Editing a nanobody against a PqqD family protein

The target, a PqqD family protein from Phocaeicola: MKNDKIRPKNGLQLRKIGDRYMIVDSVDGATNLCDVYSLNRTAARIWEYIGENASTFDELAGWLCDTYAVEKETLTRDLERLLVQWETEGLITLIPNG

The starting nanobody, numbered sequentially along the chain: QVQLVESGGGVVQTGDSLMLSCTVSGHTSSIYTMGWFRQTPRKQREFVAAITILFGVTIYGNSVKGRFTVSRDNAKNMVYLRMNSLKPEDTAVYFCAVGTSADRDFTPPEGVDYWGQGTQVTVSS

Predicted structure:
Amino acid sequence: MKNDKIRPKNGLQLRKIGDRYMIVDSVDGATNLCDVYSLNRTAARIWEYIGENASTFDELAGWLCDTYAVEKETLTRDLERLLVQWETEGLITLIPNG
Amino acid sequence: QVQLVESGGGVVQTGDSLMLSCTVSGHTSSIYTMGWFRQTPRKQREFVAAITILFGVTIYGNSVKGRFTVSRDNAKNMVYLRMNSLKPEDTAVYFCAVGTSADRDFTPPEGVDYWGQGTQVTVSS
Repeated sequence: MKNDKIRPKNGLQLRKIGDRYMIVDSVDGATNLCDVYSLNRTAARIWEYIGENASTFDELAGWLCDTYAVEKETLTRDLERLLVQWETEGLITLIPNG
Repeated sequence: QVQLVESGGGVVQTGDSLMLSCTVSGHTSSIYTMGWFRQTPRKQREFVAAITILFGVTIYGNSVKGRFTVSRDNAKNMVYLRMNSLKPEDTAVYFCAVGTSADRDFTPPEGVDYWGQGTQVTVSS
């Protein structure tokens, strides 16, 4: 739900390897060789942010609008695509905000 | 204006891999999405893959998901398409494509603002 808090799934780690950022599953290391998920720097900052503080979509969008000089509509659309992709790939957990 | 130059096309065999490159130049500050389409004779251009500029979100057509990978190099304004496990049905002219509007869906050809000239990929049996 859009009111849910969003946080990284337990057991996932963000690793910087050279100039690349990767999400790796430390619990399932053998299967992670085929499932390494790459992020650009901006997406990695989002991952770190929700790792420190579980956030709703609106809270995250507000933080990003304050941080980046990007059109709000572009930012909101791209953020939605990113989070849907992360949810589909099993990278994030939604926590009811109640 | 934005200029797109593709490279890397050629003739390969079934099961081979190939990587296409596209150099994007000109007024690049307005770009929101970069990607690839392909076209065979008698058909409309088919969406292959795209990557968004801000967060690097990748989007794939159903026929290529799991086999093709789109990526970009921000420092060089380049977009790449790595094609693995190629099949004869992947034979097509591949076009680099750029969208400059966040409001339009990029997957139909009407959402593309700039096209490259295309590069031929031919996959033999």

All structures and binding outcomes here are computed predictions, not assay results.

How do the nanobody edits Y32N, I59Q and R104E affect binding?

Prediction: Binding is about unchanged. The starting sequence has no reliable pose. Here, N32 in CDR1 hydrogen-bonds to target N40, and E104 in CDR3 to target N40 and T42, while Q59 in CDR2 makes no lasting contact. These polar pairings bring no clear gain, so the starting sequence remains the parent sequence.

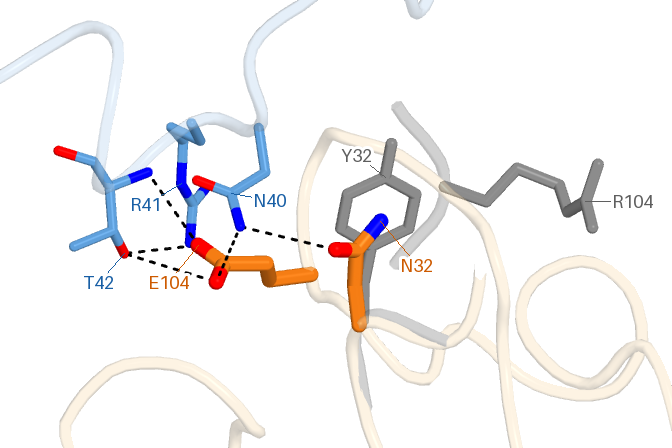
R104E and Y32N near target N40, R41 and T42, with the old binder overlaid on the new pose, old side chains gray, new ones orange and target residues blue. Throughout, dashed lines are the polar contacts of just the one model drawn; the text follows the consensus of the predictions, so the two can differ.

Can I order T52I with L54G without losing binding?

Prediction: No, binding likely drops. These CDR2 edits remove a hydroxyl and a hydrophobic side chain. Neither sequence docks convincingly, so contacts cannot explain the decline.

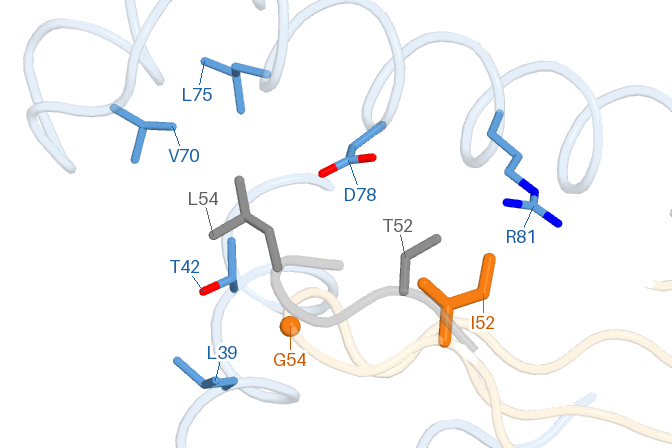
L54G and T52I near target T42, V70, L75 and D78.

S29F with A102L would impair recognition of the target. True?

Prediction: True, recognition would suffer. Adding hydrophobic bulk to CDR1 and CDR3 leaves the pose unresolved, and the edits are dropped.

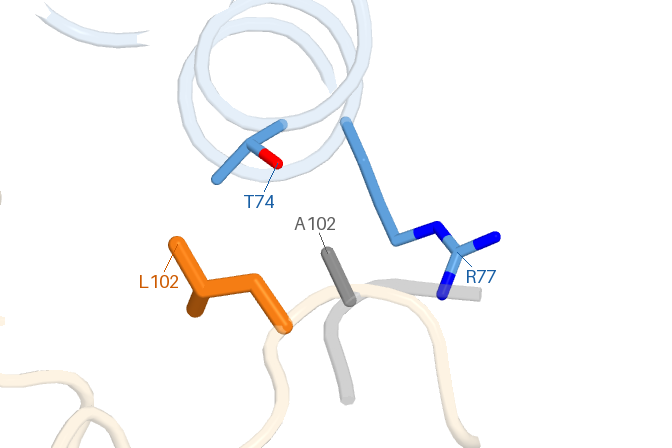
A102L near target T74 and R77.

What do G56L and D105S mean for binding?

Prediction: Reduced binding. CDR2 loses a flexible glycine and CDR3 a negative charge, but without a trustworthy pose the cause is unclear.

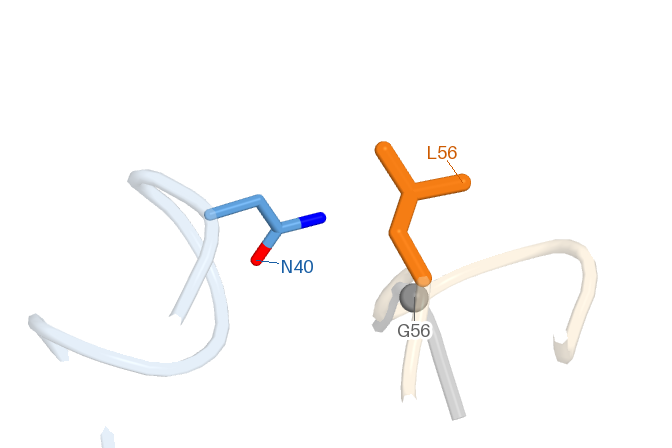
G56L near target N40.

If we introduce Y32F, F55L, G56P and T58V, should the binder improve?

Prediction: No, expect a decline. The edits remove hydroxyls, shrink residue 55 and constrain the CDR2 backbone. Again no clear pose emerges, and the parent sequence stays.

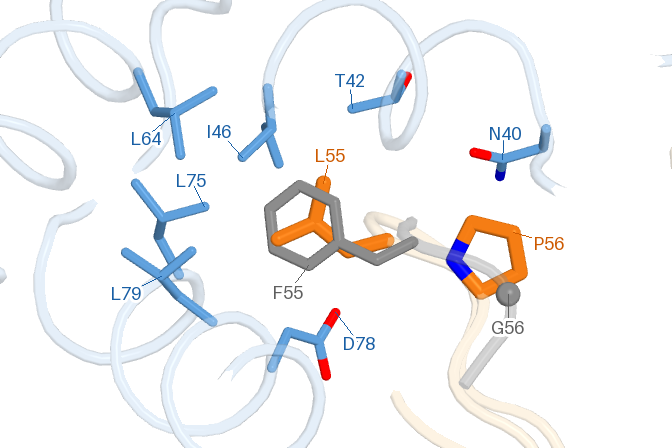
F55L and G56P near target N40, T42, I46 and L79.

Should I worry about binding with I53Q and D103T?

Prediction: No, they should enhance it. The nanobody now settles into a pose, with T103 in CDR3 against target E73 and Q53 in CDR2 making no persistent contact. Removing an aspartate near that glutamate may relieve repulsion, though neither edit is tested alone. This design becomes the parent sequence.

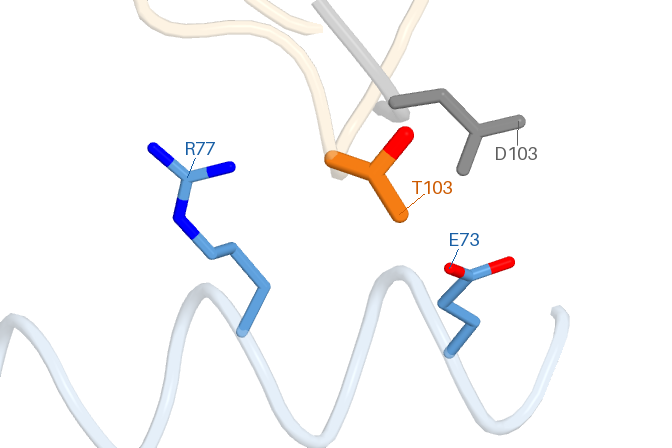
D103T near target E73 and R77.

What is the binding outcome of Y32S, L54H, R104S and D105L?

Prediction: Impaired binding, with the pose lost. In the parent sequence, nanobody Y32 rests on target T74 and hydrogen-bonds to D78 and R81, while L54 packs against target T42 and L75. Serine's shorter reach and histidine's polarity may disrupt these contacts. Nanobody R104 and D105 have little contact to lose.

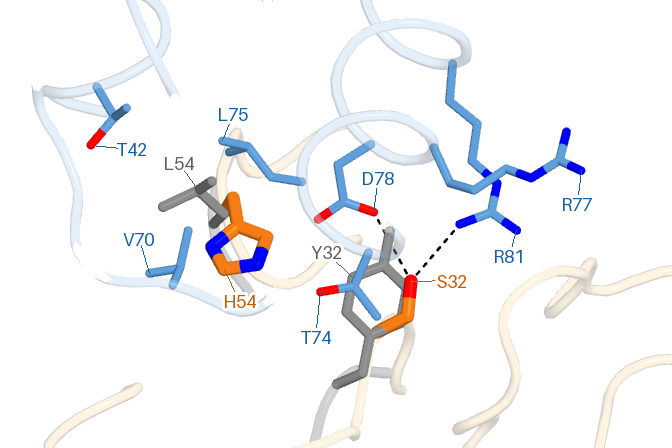
L54H and Y32S near target T42, T74, L75, D78 and R81.

Can I safely order Y32S, V57Y, A102S and R104W?

Prediction: No, binding likely drops sharply, and no dependable pose survives. Besides shortening residue 32, the design puts a large ring where V57 meets target R81 and L82, which may crowd that helix. Nanobody A102 had lain against target T74 and R77, and R104 only grazed R81. Any of the edits could contribute, and none is kept.

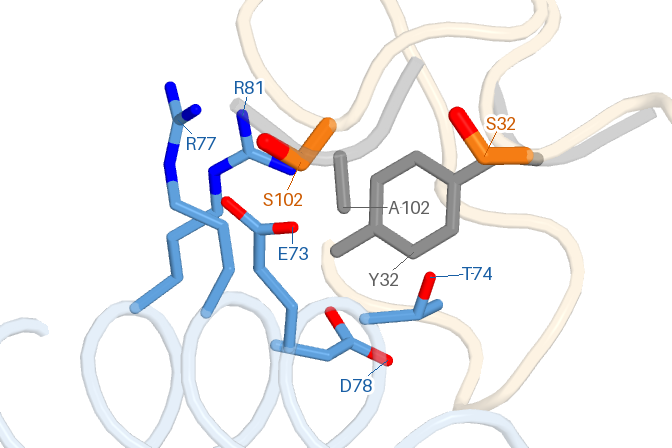
A102S and Y32S near target T74, R77, D78 and R81, overlaid on the earlier pose.

Y32H, F55L, T103G and R104K would impair recognition. True?

Prediction: Not true; recognition would improve. H32 keeps the contact with target T74 but gives up tyrosine's hydrogen bonds. L55 still packs on target T42, D78 and L79, though it covers less than phenylalanine, which also reached I46 and L64. F55L appeared in an earlier, poorer design too, so context seems to matter.

In CDR3, residue 103 leaves target E73 and forms backbone hydrogen bonds to T74 and R77. The backbone of K104 also bonds to R77, while that of A102 lets go. Nanobody D105 gains a salt bridge to target R81, and I59 packs on the same arginine. Glycine's flexibility may permit this rearrangement. All these edits enter the parent sequence.

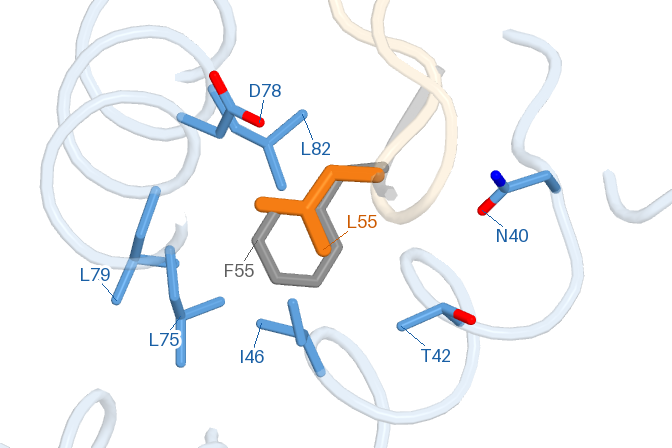
F55L near target T42, I46, D78, L79 and L82.

How does binding respond to V57L, A102S and P108G?

Prediction: Enhanced binding. L57 retains valine's contacts with target R81 and L82 and adds D78 and Q85, suggesting that the longer aliphatic chain covers the helix better. Residue 102 loses touch with target E71, and residue 108 makes no regular contact in either form. Nanobody D105 also gains packing on target R77, while L54 loses V70 and L55 loses L79. The edits are carried forward together.

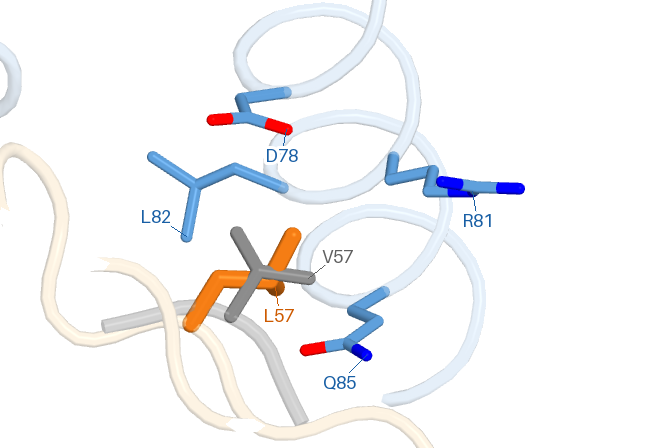
V57L near target D78, R81, L82 and Q85.

Should we expect improvement from L54I, L55I, G56D and L57Y?

Prediction: No, expect a steep decline, with no credible pose. In the parent sequence, L54 packs on target T42 and Y68, L55 packs on T42, D78 and L82, and both hydrogen-bond to N40 through their backbones. Isoleucine branches nearer the backbone and might disturb that fit. The design also adds charge at G56, which brushes target N40, and bulk at the well-packed L57. The parent sequence stays.

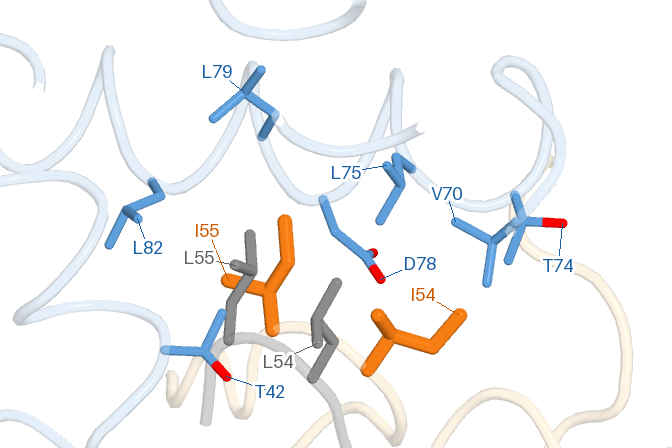
L55I and L54I near target T42, V70, L75, D78 and L82.

Is there reason to worry about L57R, I59L and G103Y?

Prediction: Yes, binding worsens greatly and the pose becomes uncertain. Residues 57 and 59 both lie against target R81, so a new arginine risks repulsion, while I59L only changes shape. Tyrosine at 103 could also obstruct the backbone hydrogen bond to target R77. These edits are discarded.

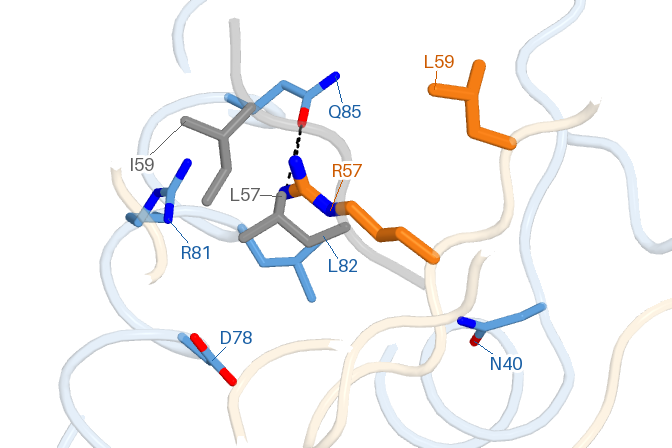
L57R and I59L near target D78, R81, L82 and Q85.

How would you characterise binding with L54Q and L55K?

Prediction: Severely impaired, with no settled pose. Both leucines had packed against the target, around T42, Y68 and L82. Burying an amide and a charge there probably costs too much lost hydration, even with target D78 nearby.

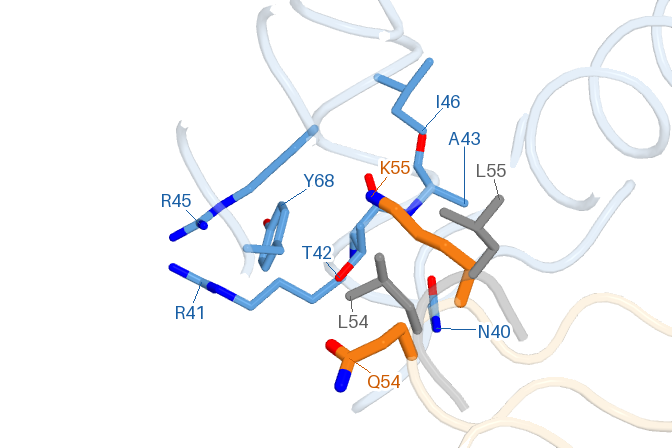
L55K and L54Q near target N40, T42, I46 and Y68, overlaid on the earlier pose.

Can I order L54I, L55Q, G56L and I59W and keep binding?

Prediction: No, binding likely falls steeply, and the pose is lost. The leucine pair anchored at target N40 and T42 is again altered, while larger side chains arrive beside target N40 and R81. Poorer packing and crowding are both plausible, and the parent sequence is retained.

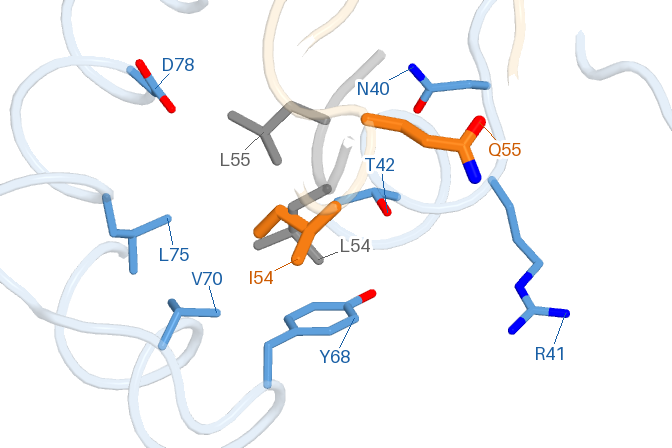
L54I and L55Q near target N40, T42, Y68 and D78.

L55M with I59Y would weaken recognition. True?

Prediction: Not true; recognition would strengthen. M55 keeps the backbone bond to target N40 and the packing on D78 and L82, and trades T42 for I46 and L79. Its flexible, nonpolar chain seems suited to this hydrophobic patch between helices. Y59 packs on target R81 as isoleucine did, and its ring may complement the arginine. Nanobody L57 loses contact with target Q85. The shares of the gain cannot be separated, and both edits join the parent sequence.

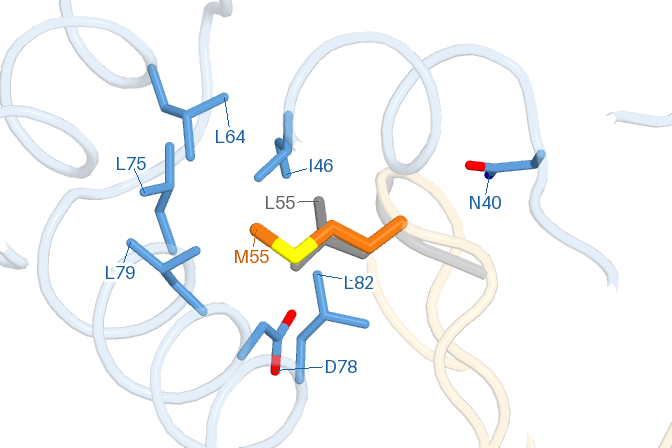
L55M near target N40, I46, D78, L79 and L82.

What is the consequence of H32F and T107N for binding?

Prediction: Greatly reduced binding, without a reliable pose. Nanobody H32 had rested on target T74, while T107 scarcely reached R81. Phenylalanine lacks the polar atoms of histidine and tyrosine, which may matter here, but these light contacts do not explain so large a loss.

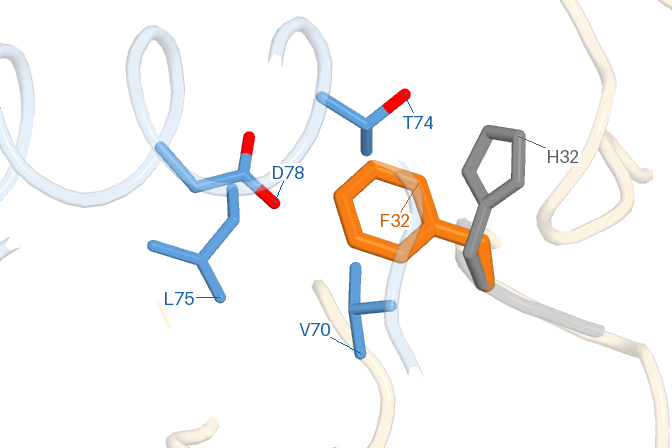
H32F near target V70, T74, L75 and D78, overlaid on the earlier pose.

The best design is the one that introduces L55M and I59Y. Relative to the start it carries Y32H, I53Q, F55M, V57L, I59Y, A102S, D103G, R104K and P108G, and it has far better predicted binding and a confidently modelled interface.

Final sequence: QVQLVESGGGVVQTGDSLMLSCTVSGHTSSIHTMGWFRQTPRKQREFVAAITQLMGLTYYGNSVKGRFTVSRDNAKNMVYLRMNSLKPEDTAVYFCAVGTSSGKDFTGPEGVDYWGQGTQVTVSS

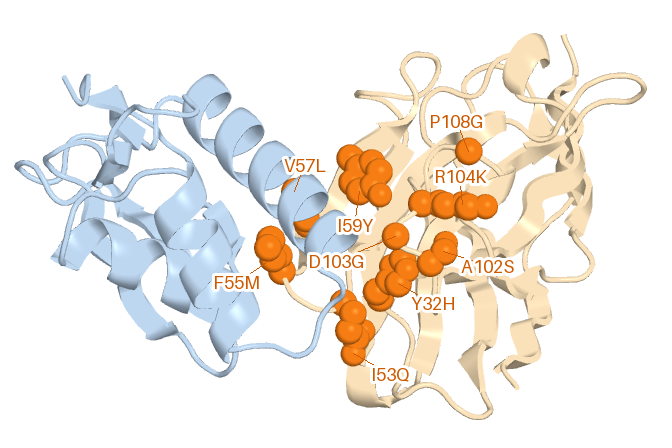
The final complex, with the target pale blue, the binder pale orange and side chains that differ from the start as orange spheres.

For this target, the predictions favor a hydrophobic CDR2 held by backbone hydrogen bonds to target N40, T42 and Q85. They favor leucine at nanobody position 54 against target T42 and Y68, methionine at 55 against I46, L79 and L82, and leucine at 57 and tyrosine at 59 against R81. In CDR3, they favor glycine at 103, its backbone bonded to target R77, and aspartate at 105 paired with R81. In CDR1, a polar ring at 32 appears to suit target T74.

The predictions disfavor polar side chains or isoleucine at nanobody positions 54 and 55, replacing G56, tyrosine or arginine at 57, tyrosine at 103, and serine or phenylalanine at 32. Every design combines several edits, so each individual preference remains an inference.